# Shaping an antibody to fit the toxin RelG

Our target was the toxin RelG: MTWKVEYLASAAKSFKKIDPQHRRRIRAYLEERVVSLDHPRQLGKPLRGELTEFWRYRVGDYRIICQIQDDRLVVLVVRAAHRKDVYEG

We started from this antibody Fv: VH: QVQLQQSGSEMARPGASVKLPCKASGDSFDKSGYHWVKQRHGHGPEWIGNIILEIDFINYAEKFKNKVTLTVDRSSRTVYMHLSRLTSEDSAVYYCTRGDKRVALAYWGQGTSLTVSS VL: DILMTQTPLSLPVSLGDQASISCRSSQNLLNSSGNYNLEWYLQRPGQSPKLLIYKGTNRASGVPDRFSGSGSGTDFTLKISRVEAEDLGIYYCFQSKFLGKTFGGGTKLEIK

Here is the predicted structure of the unmutated complex.
Amino acid sequence: MTWKVEYLASAAKSFKKIDPQHRRRIRAYLEERVVSLDHPRQLGKPLRGELTEFWRYRVGDYRIICQIQDDRLVVLVVRAAHRKDVYEG
Amino acid sequence: QVQLQQSGSEMARPGASVKLPCKASGDSFDKSGYHWVKQRHGHGPEWIGNIILEIDFINYAEKFKNKVTLTVDRSSRTVYMHLSRLTSEDSAVYYCTRGDKRVALAYWGQGTSLTVSS
Amino acid sequence: DILMTQTPLSLPVSLGDQASISCRSSQNLLNSSGNYNLEWYLQRPGQSPKLLIYKGTNRASGVPDRFSGSGSGTDFTLKISRVEAEDLGIYYCFQSKFLGKTFGGGTKLEIK
Repeated sequence: MTWKVEYLASAAKSFKKIDPQHRRRIRAYLEERVVSLDHPRQLGKPLRGELTEFWRYRVGDYRIICQIQDDRLVVLVVRAAHRKDVYEG
Repeated sequence: QVQLQQSGSEMARPGASVKLPCKASGDSFDKSGYHWVKQRHGHGPEWIGNIILEIDFINYAEKFKNKVTLTVDRSSRTVYMHLSRLTSEDSAVYYCTRGDKRVALAYWGQGTSLTVSS
Repeated sequence: DILMTQTPLSLPVSLGDQASISCRSSQNLLNSSGNYNLEWYLQRPGQSPKLLIYKGTNRASGVPDRFSGSGSGTDFTLKISRVEAEDLGIYYCFQSKFLGKTFGGGTKLEIK
């Protein structure tokens, strides 16, 4: 059994707002590098405590938030956004 | 020392909408997840959905996705739950909850009692 | 959706009895950190639910050691070694592993 990438509907919507070149880079990173590993957590970083099932990857200036579903061997993309969409602090 | 301030009681008529506030105090507002829980009198709690501020993610239980909208006002540190097209089945106590390092539903507000009647 | 099934629905006891409450999930609750995303809450009349046990086995601060959680995978148990009057109420299990969170149906602990 091998890992697969799936996209939540809301993530697909946010993905459409990203320039096609960057979308291809993000997709390649997830579908070729992340899922080719023994486990997808070898790259990226977890969110804290209660959110440990959320995993964050960075591809260029984009943050990609996933839920890693071990029971299905799925990396579920829940959000993809440019990091400048983060609130100014 | 985390507190979740909710309104005590709300009255509404069938067909109306309401907006229930949950004002958070304490540290780490923007790094917390906030959840809403419905409990009808004599029934168990039902998880409605959450808003995870750190990642701007909102999720709803399937039962509530066409009834509920969650929003946040970061400047006032308040999470809102919007209920639409109210019916008597929406009469319940609505809890706001906040996660911590251990669990998703660590801190509970005292709940807002919503009564929907003619 | 993840189903959470609690048994029994009602558990009549005498003070000082041991009580045991079961919670079964439709899917494994083990997370990536080796913990179970399974909590137990007590709701006393007129109050909001209060956290008793987190990650399957850990007592929350201020919870007496007569409460213990156990289990793994899909099957979890809450035990109360000597029931006291303050323990009466409705106990709920809760899973938080998946995007959609789920409460169990509840177990009412009440005096015979």

The structures and outcomes here were all computed, and none was measured at the bench. Numbering runs sequentially along each chain. Antibody residues carry VH or VL, and all others belong to RelG.

The site spanned a RelG loop around Glu50 and the neighboring strands. In the starting model, VH Ile52, VH Ile55, VH Phe57 and VL Leu99 gathered around Phe54, while VL Ser32 rested against Arg41. This design was our first lead.

## 1. Changes in CDR-H2 and CDR-L1

VH Glu54→Thr/VH Phe57→Ala/VL Asn31→Lys ranked far lower than the start. No reliable pose emerged. VH Phe57 had lain against Leu8, Phe54 and Val78, while the other two residues only brushed RelG. Alanine cannot cover that hydrophobic patch, so losing the ring was the likeliest cause.

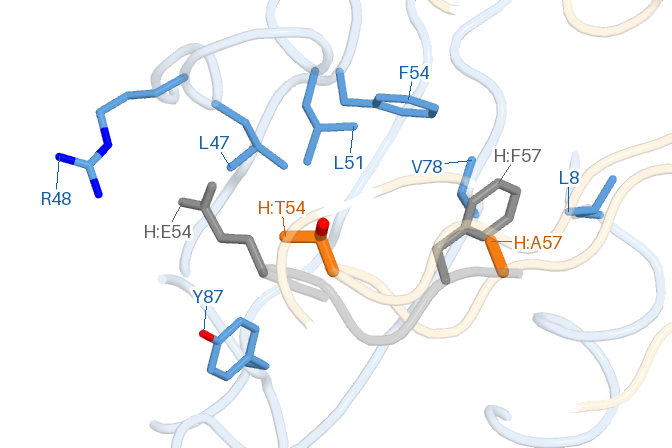
VH Glu54→Thr/VH Phe57→Ala near Leu8, Leu51, Phe54 and Val78, with old side chains gray, new ones orange and RelG residues blue. In every panel, a dashed line is a polar contact in that particular model; a bond that most other predictions lack is treated as absent in the text.

## 2. Changes in CDR-H2, CDR-L1 and CDR-L3

With VH Glu54→Gln/VH Ile55→Tyr/VL Asn37→His/VL Lys97→His, predicted affinity fell sharply. The model could not place this variant with confidence. Of the four original residues, only VH Ile55 had been firmly engaged, against Phe54 and Ile65. Perhaps a long, polar-tipped ring did not fit there.

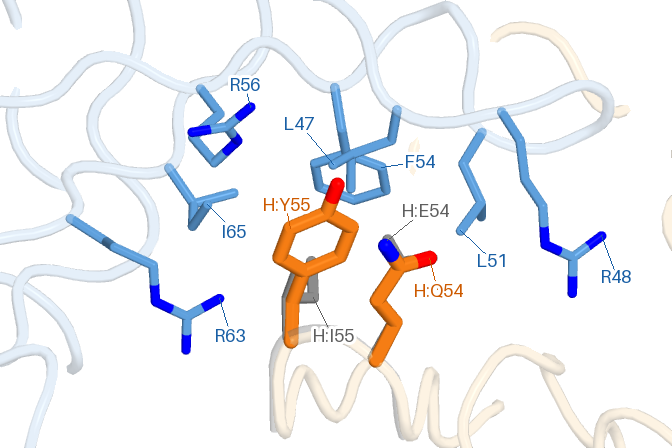
VH Ile55→Tyr/VH Glu54→Gln laid onto the earlier pose, near Leu47, Phe54 and Ile65.

## 3. Changes in CDR-H1 and CDR-H2

VH Gly33→Ile/VH Asp56→Pro was predicted to diminish binding. Its pose was uncertain. The original residues had made backbone hydrogen bonds, VH Gly33 to Glu50 and VH Asp56 to Arg79. Proline and β-branched isoleucine both restrict the backbone, so either might have disturbed that geometry.

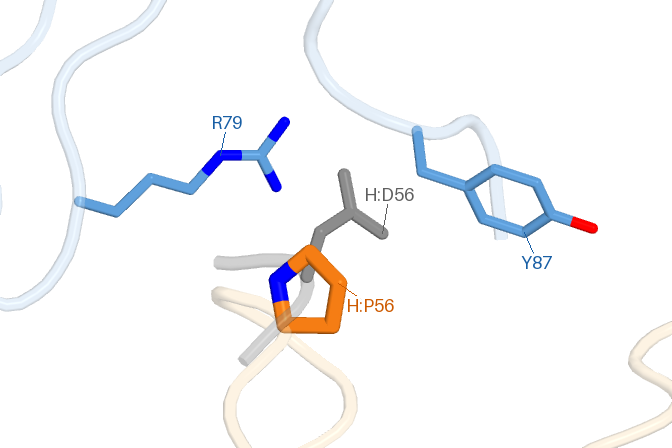
VH Asp56→Pro beside Arg79 and Tyr87.

## 4. Changes in CDR-H2 and CDR-L3

VH Ile55→Asp/VL Phe98→His was predicted to destabilize the complex severely. Again there was no dependable pose. VL Phe98 had only grazed Gln67 and Asp71, which points toward VH position 55: burying a carboxylate against Phe54 and Ile65 would be costly.

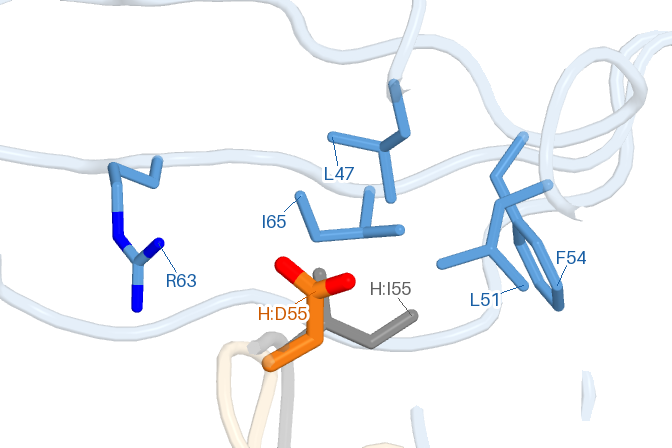
VH Ile55→Asp laid onto the earlier pose, among Leu47, Phe54 and Ile65.

## 5. Changes in CDR-H3 and CDR-L1

VH Asp100→Ser/VL Ser32→Tyr ranked higher and became the current lead. The tyrosine kept the contact with Arg41 and also reached Trp55, both good partners for an aromatic ring. VH Ser100 stayed at the fringe of Glu50, possibly easing repulsion between two acids. Elsewhere, VL Lys97 gained a salt bridge to Asp71 and a backbone hydrogen bond to Gln67.

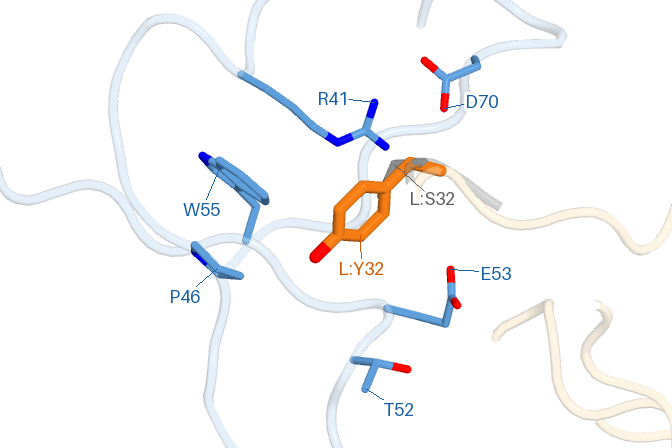
VL Ser32→Tyr beside Arg41 and Trp55.

## 6. Changes in CDR-H1, CDR-H3 and CDR-L3

Predicted affinity dropped with VH Ser32→Ile/VH Ser100→Tyr/VH Lys101→Arg/VL Phe98→Ile. All four positions had been peripheral. VH Arg101 gained a backbone-to-backbone hydrogen bond with Glu50, but VH Tyr100 found no lasting partner, and VL Lys97 lost its bond to Gln67. These small shifts did not clearly explain the result.

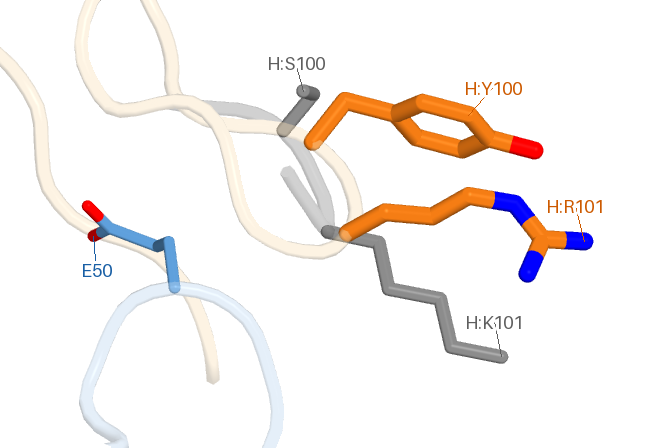
VH Lys101→Arg/VH Ser100→Tyr around Glu50.

## 7. Changes in CDR-H2 and CDR-H3

VH Asp56→Tyr/VH Phe57→Arg/VH Gly99→Pro/VH Ser100→Gly ranked below the current lead. The pose shifted. VH Arg57 kept only Val78 from the phenylalanine's patch, and VH Tyr56 traded a salt bridge and hydrogen bond with Arg79 for contact with Gly89. VH Pro99 settled against Gly49, Glu50 and Leu51, but such gains apparently could not cover the losses.

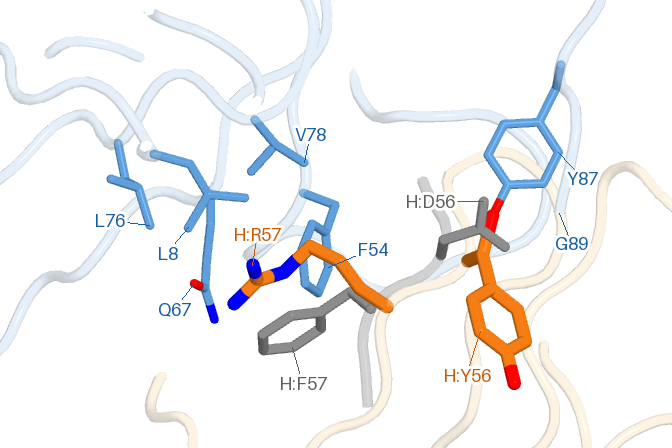
VH Phe57→Arg/VH Asp56→Tyr near Leu8, Phe54, Val78 and Gly89, with the old binder laid onto the new pose.

## 8. Changes in CDR-L1 and CDR-L3

VL Tyr32→Arg/VL Phe98→Met was predicted to weaken binding. The arginine gave up Trp55 and brought a positive charge close to Arg41, a plausible double penalty. The methionine, like the ring before it, hardly met Gln67, and VL Lys97 lost its hydrogen bond there.

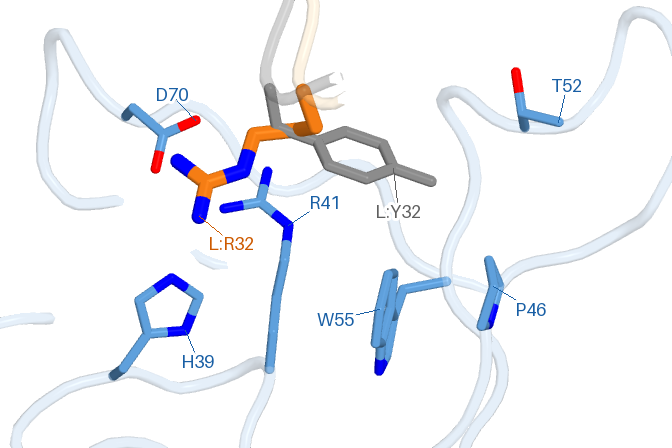
VL Tyr32→Arg next to Arg41 and Trp55.

## 9. Changes in CDR-H2, CDR-L1 and CDR-L3

VH Ile55→Lys/VH Phe57→Tyr/VL Tyr32→Leu/VL Leu99→Thr sent predicted affinity steeply down. No trustworthy pose remained. Four well-engaged side chains had changed together, three of them around Phe54. Lysine seemed especially ill suited to the space between Leu47, Phe54 and Ile65, though we could not apportion blame.

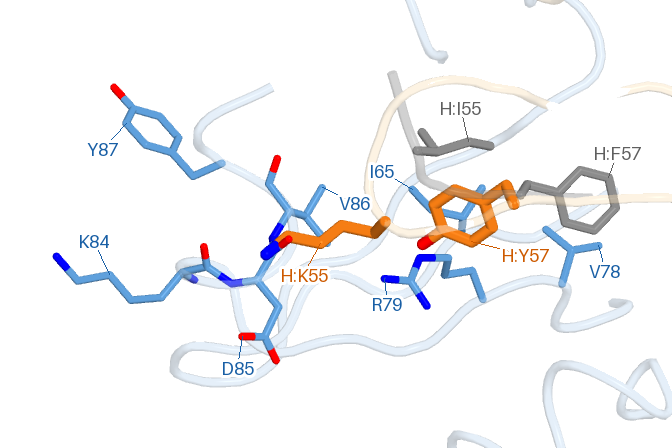
VH Phe57→Tyr/VH Ile55→Lys laid onto the earlier pose, near Ile65, Val78 and Arg79.

## 10. Changes in CDR-H1, CDR-H2 and CDR-L1

VH Ser32→Ala/VH Glu54→Ser/VL Ser33→Tyr was predicted to boost binding, and it became the current lead. Where VL Ser33 had found no steady partner, tyrosine leaned on Thr52 and hydrogen-bonded to its backbone. VH Ser54 sat more loosely on Leu51 than the glutamate had, and VH Arg98 gained a salt bridge to Glu50.

The new contacts apparently outweighed the loss of VH Ile55's hold on Leu47 and Ile65. VL Lys97 also let go of Gln67, suggesting that bond was dispensable.

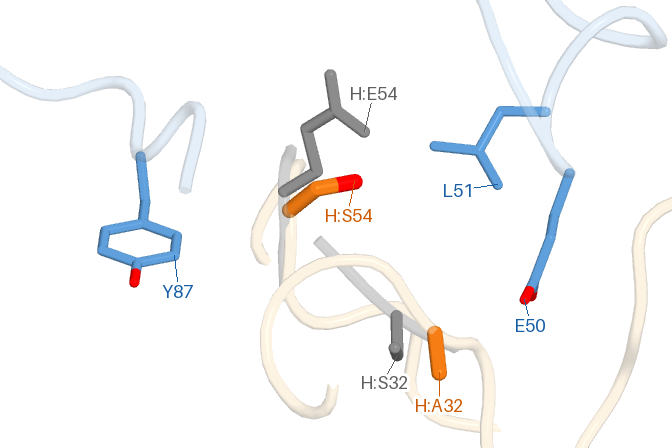
VH Glu54→Ser/VH Ser32→Ala near Glu50, Leu51 and Tyr87.

## 11. Changes in CDR-H2 and CDR-H3

VH Ile52→Ala/VH Gly99→Ser ranked lower than the current lead. The alanine still met Leu51 but no longer reached Phe54. VH Ser99 added a hydrogen bond to Glu50, and neighboring residues picked up Ile65 and Leu76, yet the hydrophobic gap left by the isoleucine probably mattered more.

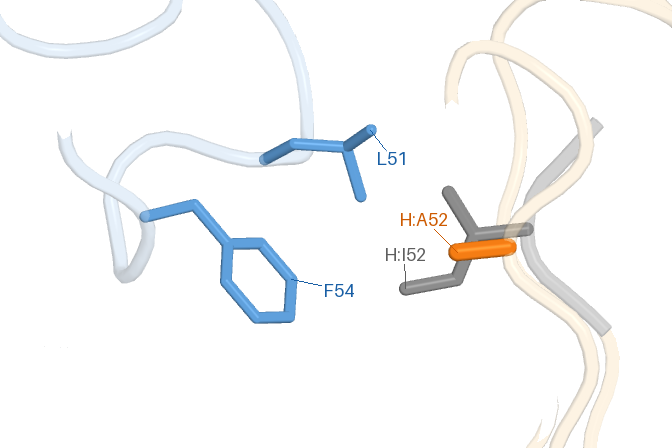
VH Ile52→Ala facing Leu51 and Phe54.

## 12. Changes in CDR-H1, CDR-H2 and CDR-H3

Predicted affinity rose with VH Gly33→Leu/VH Ile52→Ala/VH Gly99→Ser/VH Arg102→Gly, and we carried all four forward. VH Leu33 covered Leu51 and made a backbone hydrogen bond to Glu50. VH Ser99 rested on Glu50, while VH Ile55 regained Leu47 and Ile65 and added Val86.

Compare the previous variant: the only differences were VH Leu33 and VH Gly102. VH position 102 had no steady contact before or after, so the leucine was the likelier contributor, perhaps using room freed at VH position 52.

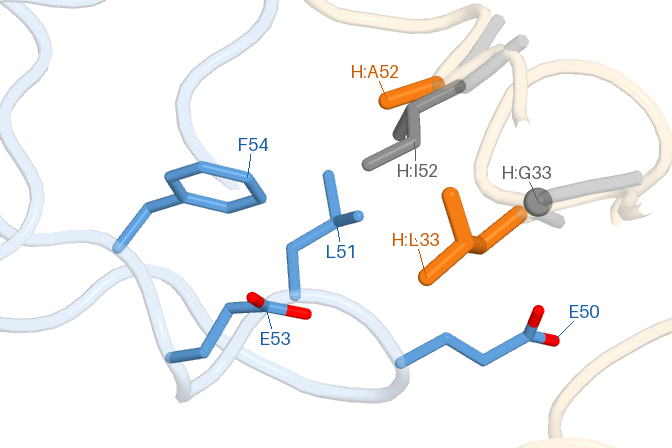
VH Gly33→Leu/VH Ile52→Ala by Glu50, Leu51 and Phe54.

## 13. Changes in CDR-H1, CDR-H3 and CDR-L1

VH Leu33→Tyr/VH Ser100→Asp/VL Tyr33→Asn was predicted to destabilize the complex. VH Tyr33 reached further, touching Phe54 and hydrogen-bonding to Glu53. However, VH Asp100 put a negative charge back beside Glu50, VL Asn33 lost the grip on Thr52, and VH Ile55 slipped off Leu47 and Val86. Any of these could have contributed.

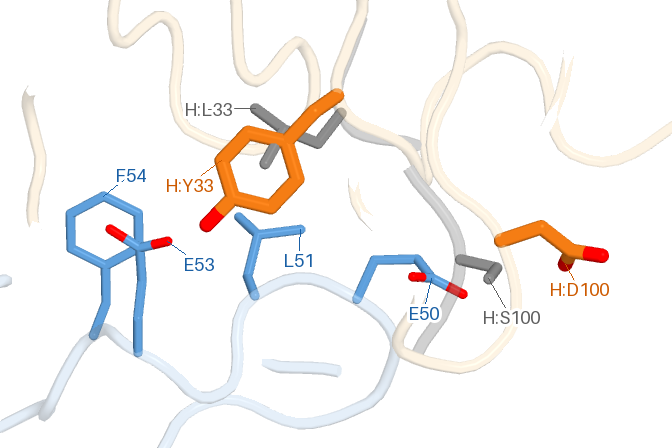
VH Leu33→Tyr/VH Ser100→Asp near Glu50, Leu51, Glu53 and Phe54.

## 14. Changes in CDR-H3, CDR-L1 and CDR-L3

VH Ser99→Arg/VL Asn28→Asp/VL Leu99→Ile ranked far below the current lead. VL Ile99 kept Phe54 and Gln67 but exchanged Leu8 for Leu76. VH Arg99 drew back from Glu50, VL Asp28 lay at the edge of the like-charged Asp71, and VH Ser54 lost a backbone hydrogen bond it had by now formed with Tyr87. The contacts hardly accounted for so large a fall.

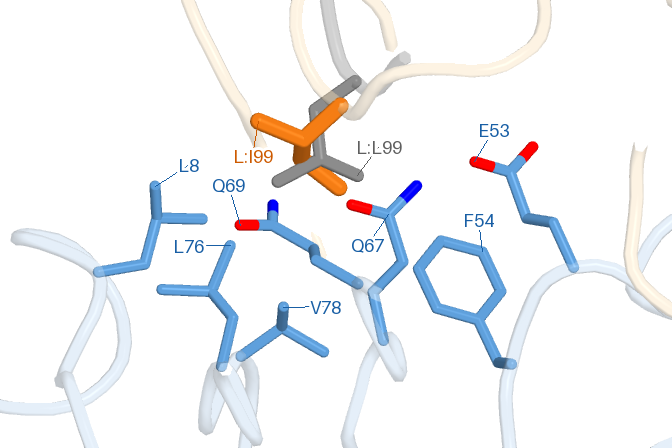
VL Leu99→Ile among Leu8, Phe54, Gln67 and Leu76.

## 15. Changes in CDR-H2, CDR-H3 and CDR-L1

VH Asp56→Gly/VH Arg98→Lys/VH Ser99→Arg/VL Tyr33→Arg left predicted affinity about level, so the current lead stood. VL Arg33 abandoned Thr52, but VH Gly56 made a backbone hydrogen bond to Arg79 and VH Lys98 preserved the salt bridge with Glu50. Gains and losses may have canceled. VH Arg99 lay against Glu50 here, so it was probably not solely responsible for the previous fall.

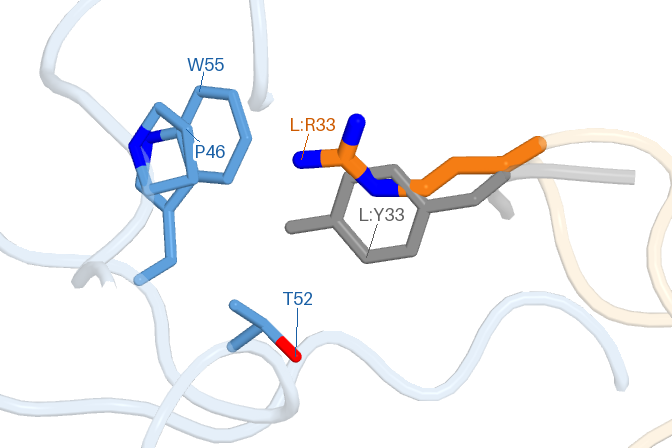
VL Tyr33→Arg near Pro46, Thr52 and Trp55.

## 16. Changes in CDR-L3

VL Phe98→Thr/VL Gly100→Thr ranked about the same, and we kept the current lead. VL position 98 only skimmed RelG with either side chain, and VL position 100 never made lasting contact. There was presumably little to gain or lose.

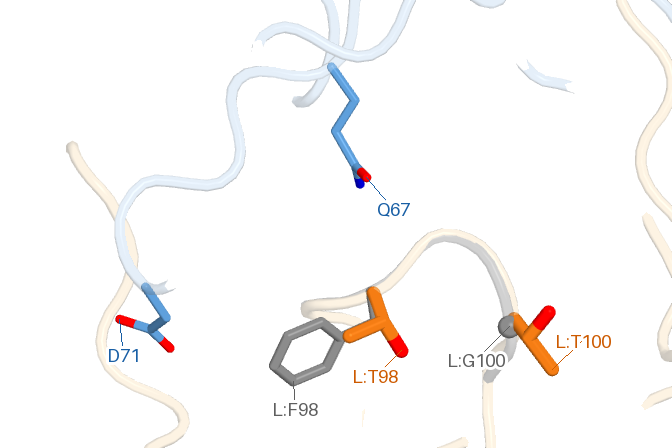
VL Phe98→Thr/VL Gly100→Thr near Gln67 and Asp71.

## 17. Changes in CDR-H2 and CDR-L3

VH Ser54→Lys/VH Phe57→Tyr/VL Leu99→Phe was predicted to diminish binding. VL Phe99, perhaps too bulky, left Leu8, Phe54 and Gln67 for Gln69. VH Tyr57 gained a hydrogen bond to Gln67 but also lost Leu8. VH Lys54 swapped Tyr87 for a backbone bond to Arg79, and the salt bridge from VL Lys97 to Asp71 disappeared.

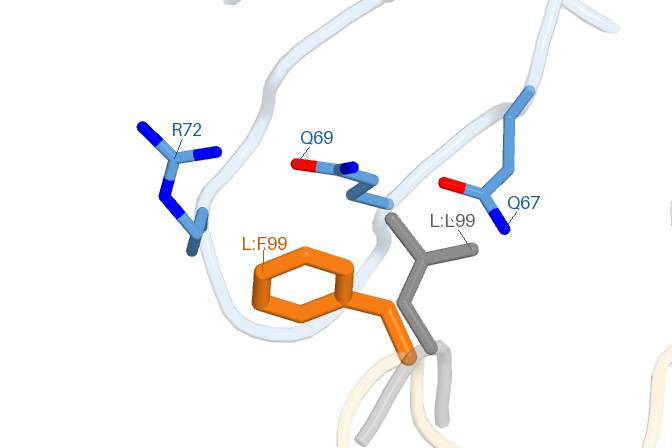
VL Leu99→Phe near Gln67 and Gln69, with the old binder laid onto the new pose.

## What RelG asked of a binder

Variant 12 was the best design, ranking far above the start with a confidently modeled interface: VH: QVQLQQSGSEMARPGASVKLPCKASGDSFDKALYHWVKQRHGHGPEWIGNIALSIDFINYAEKFKNKVTLTVDRSSRTVYMHLSRLTSEDSAVYYCTRSSKGVALAYWGQGTSLTVSS VL: DILMTQTPLSLPVSLGDQASISCRSSQNLLNYYGNYNLEWYLQRPGQSPKLLIYKGTNRASGVPDRFSGSGSGTDFTLKISRVEAEDLGIYYCFQSKFLGKTFGGGTKLEIK

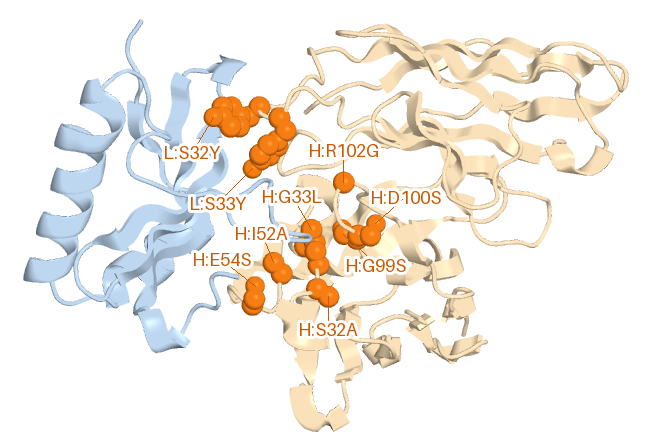
The final complex, with RelG pale blue, the antibody pale orange and side chains that differ from the start as orange spheres.

Most changes came in groups, so the lessons are inferences. Above all, the predictions favored hydrophobic cover around Phe54: VH Ile55 reaching Leu47, Ile65 and Val86, VH Phe57 spanning Leu8 and Val78, and VL Leu99 between Leu8 and Gln67. Beside them, VH Leu33 covered Leu51, paired with a small VH Ala52.

At the rim they favored aromatic rings, with VL Tyr32 on Arg41 and Trp55 and VL Tyr33 on Thr52, although a variant without the latter held level. A small VH Ser54 paired with the backbone of Tyr87. RelG's acids were met by positive charges: Glu50 by arginine or lysine at VH position 98, Asp71 by VL Lys97, and Glu53 by VL Lys101.

The predictions argued against like charges near Glu50 or Arg41, and against disturbing the hydrophobic core. Every variant that replaced VH Ile55, VH Phe57 or VL Leu99 ranked lower, even when the substitution looked conservative.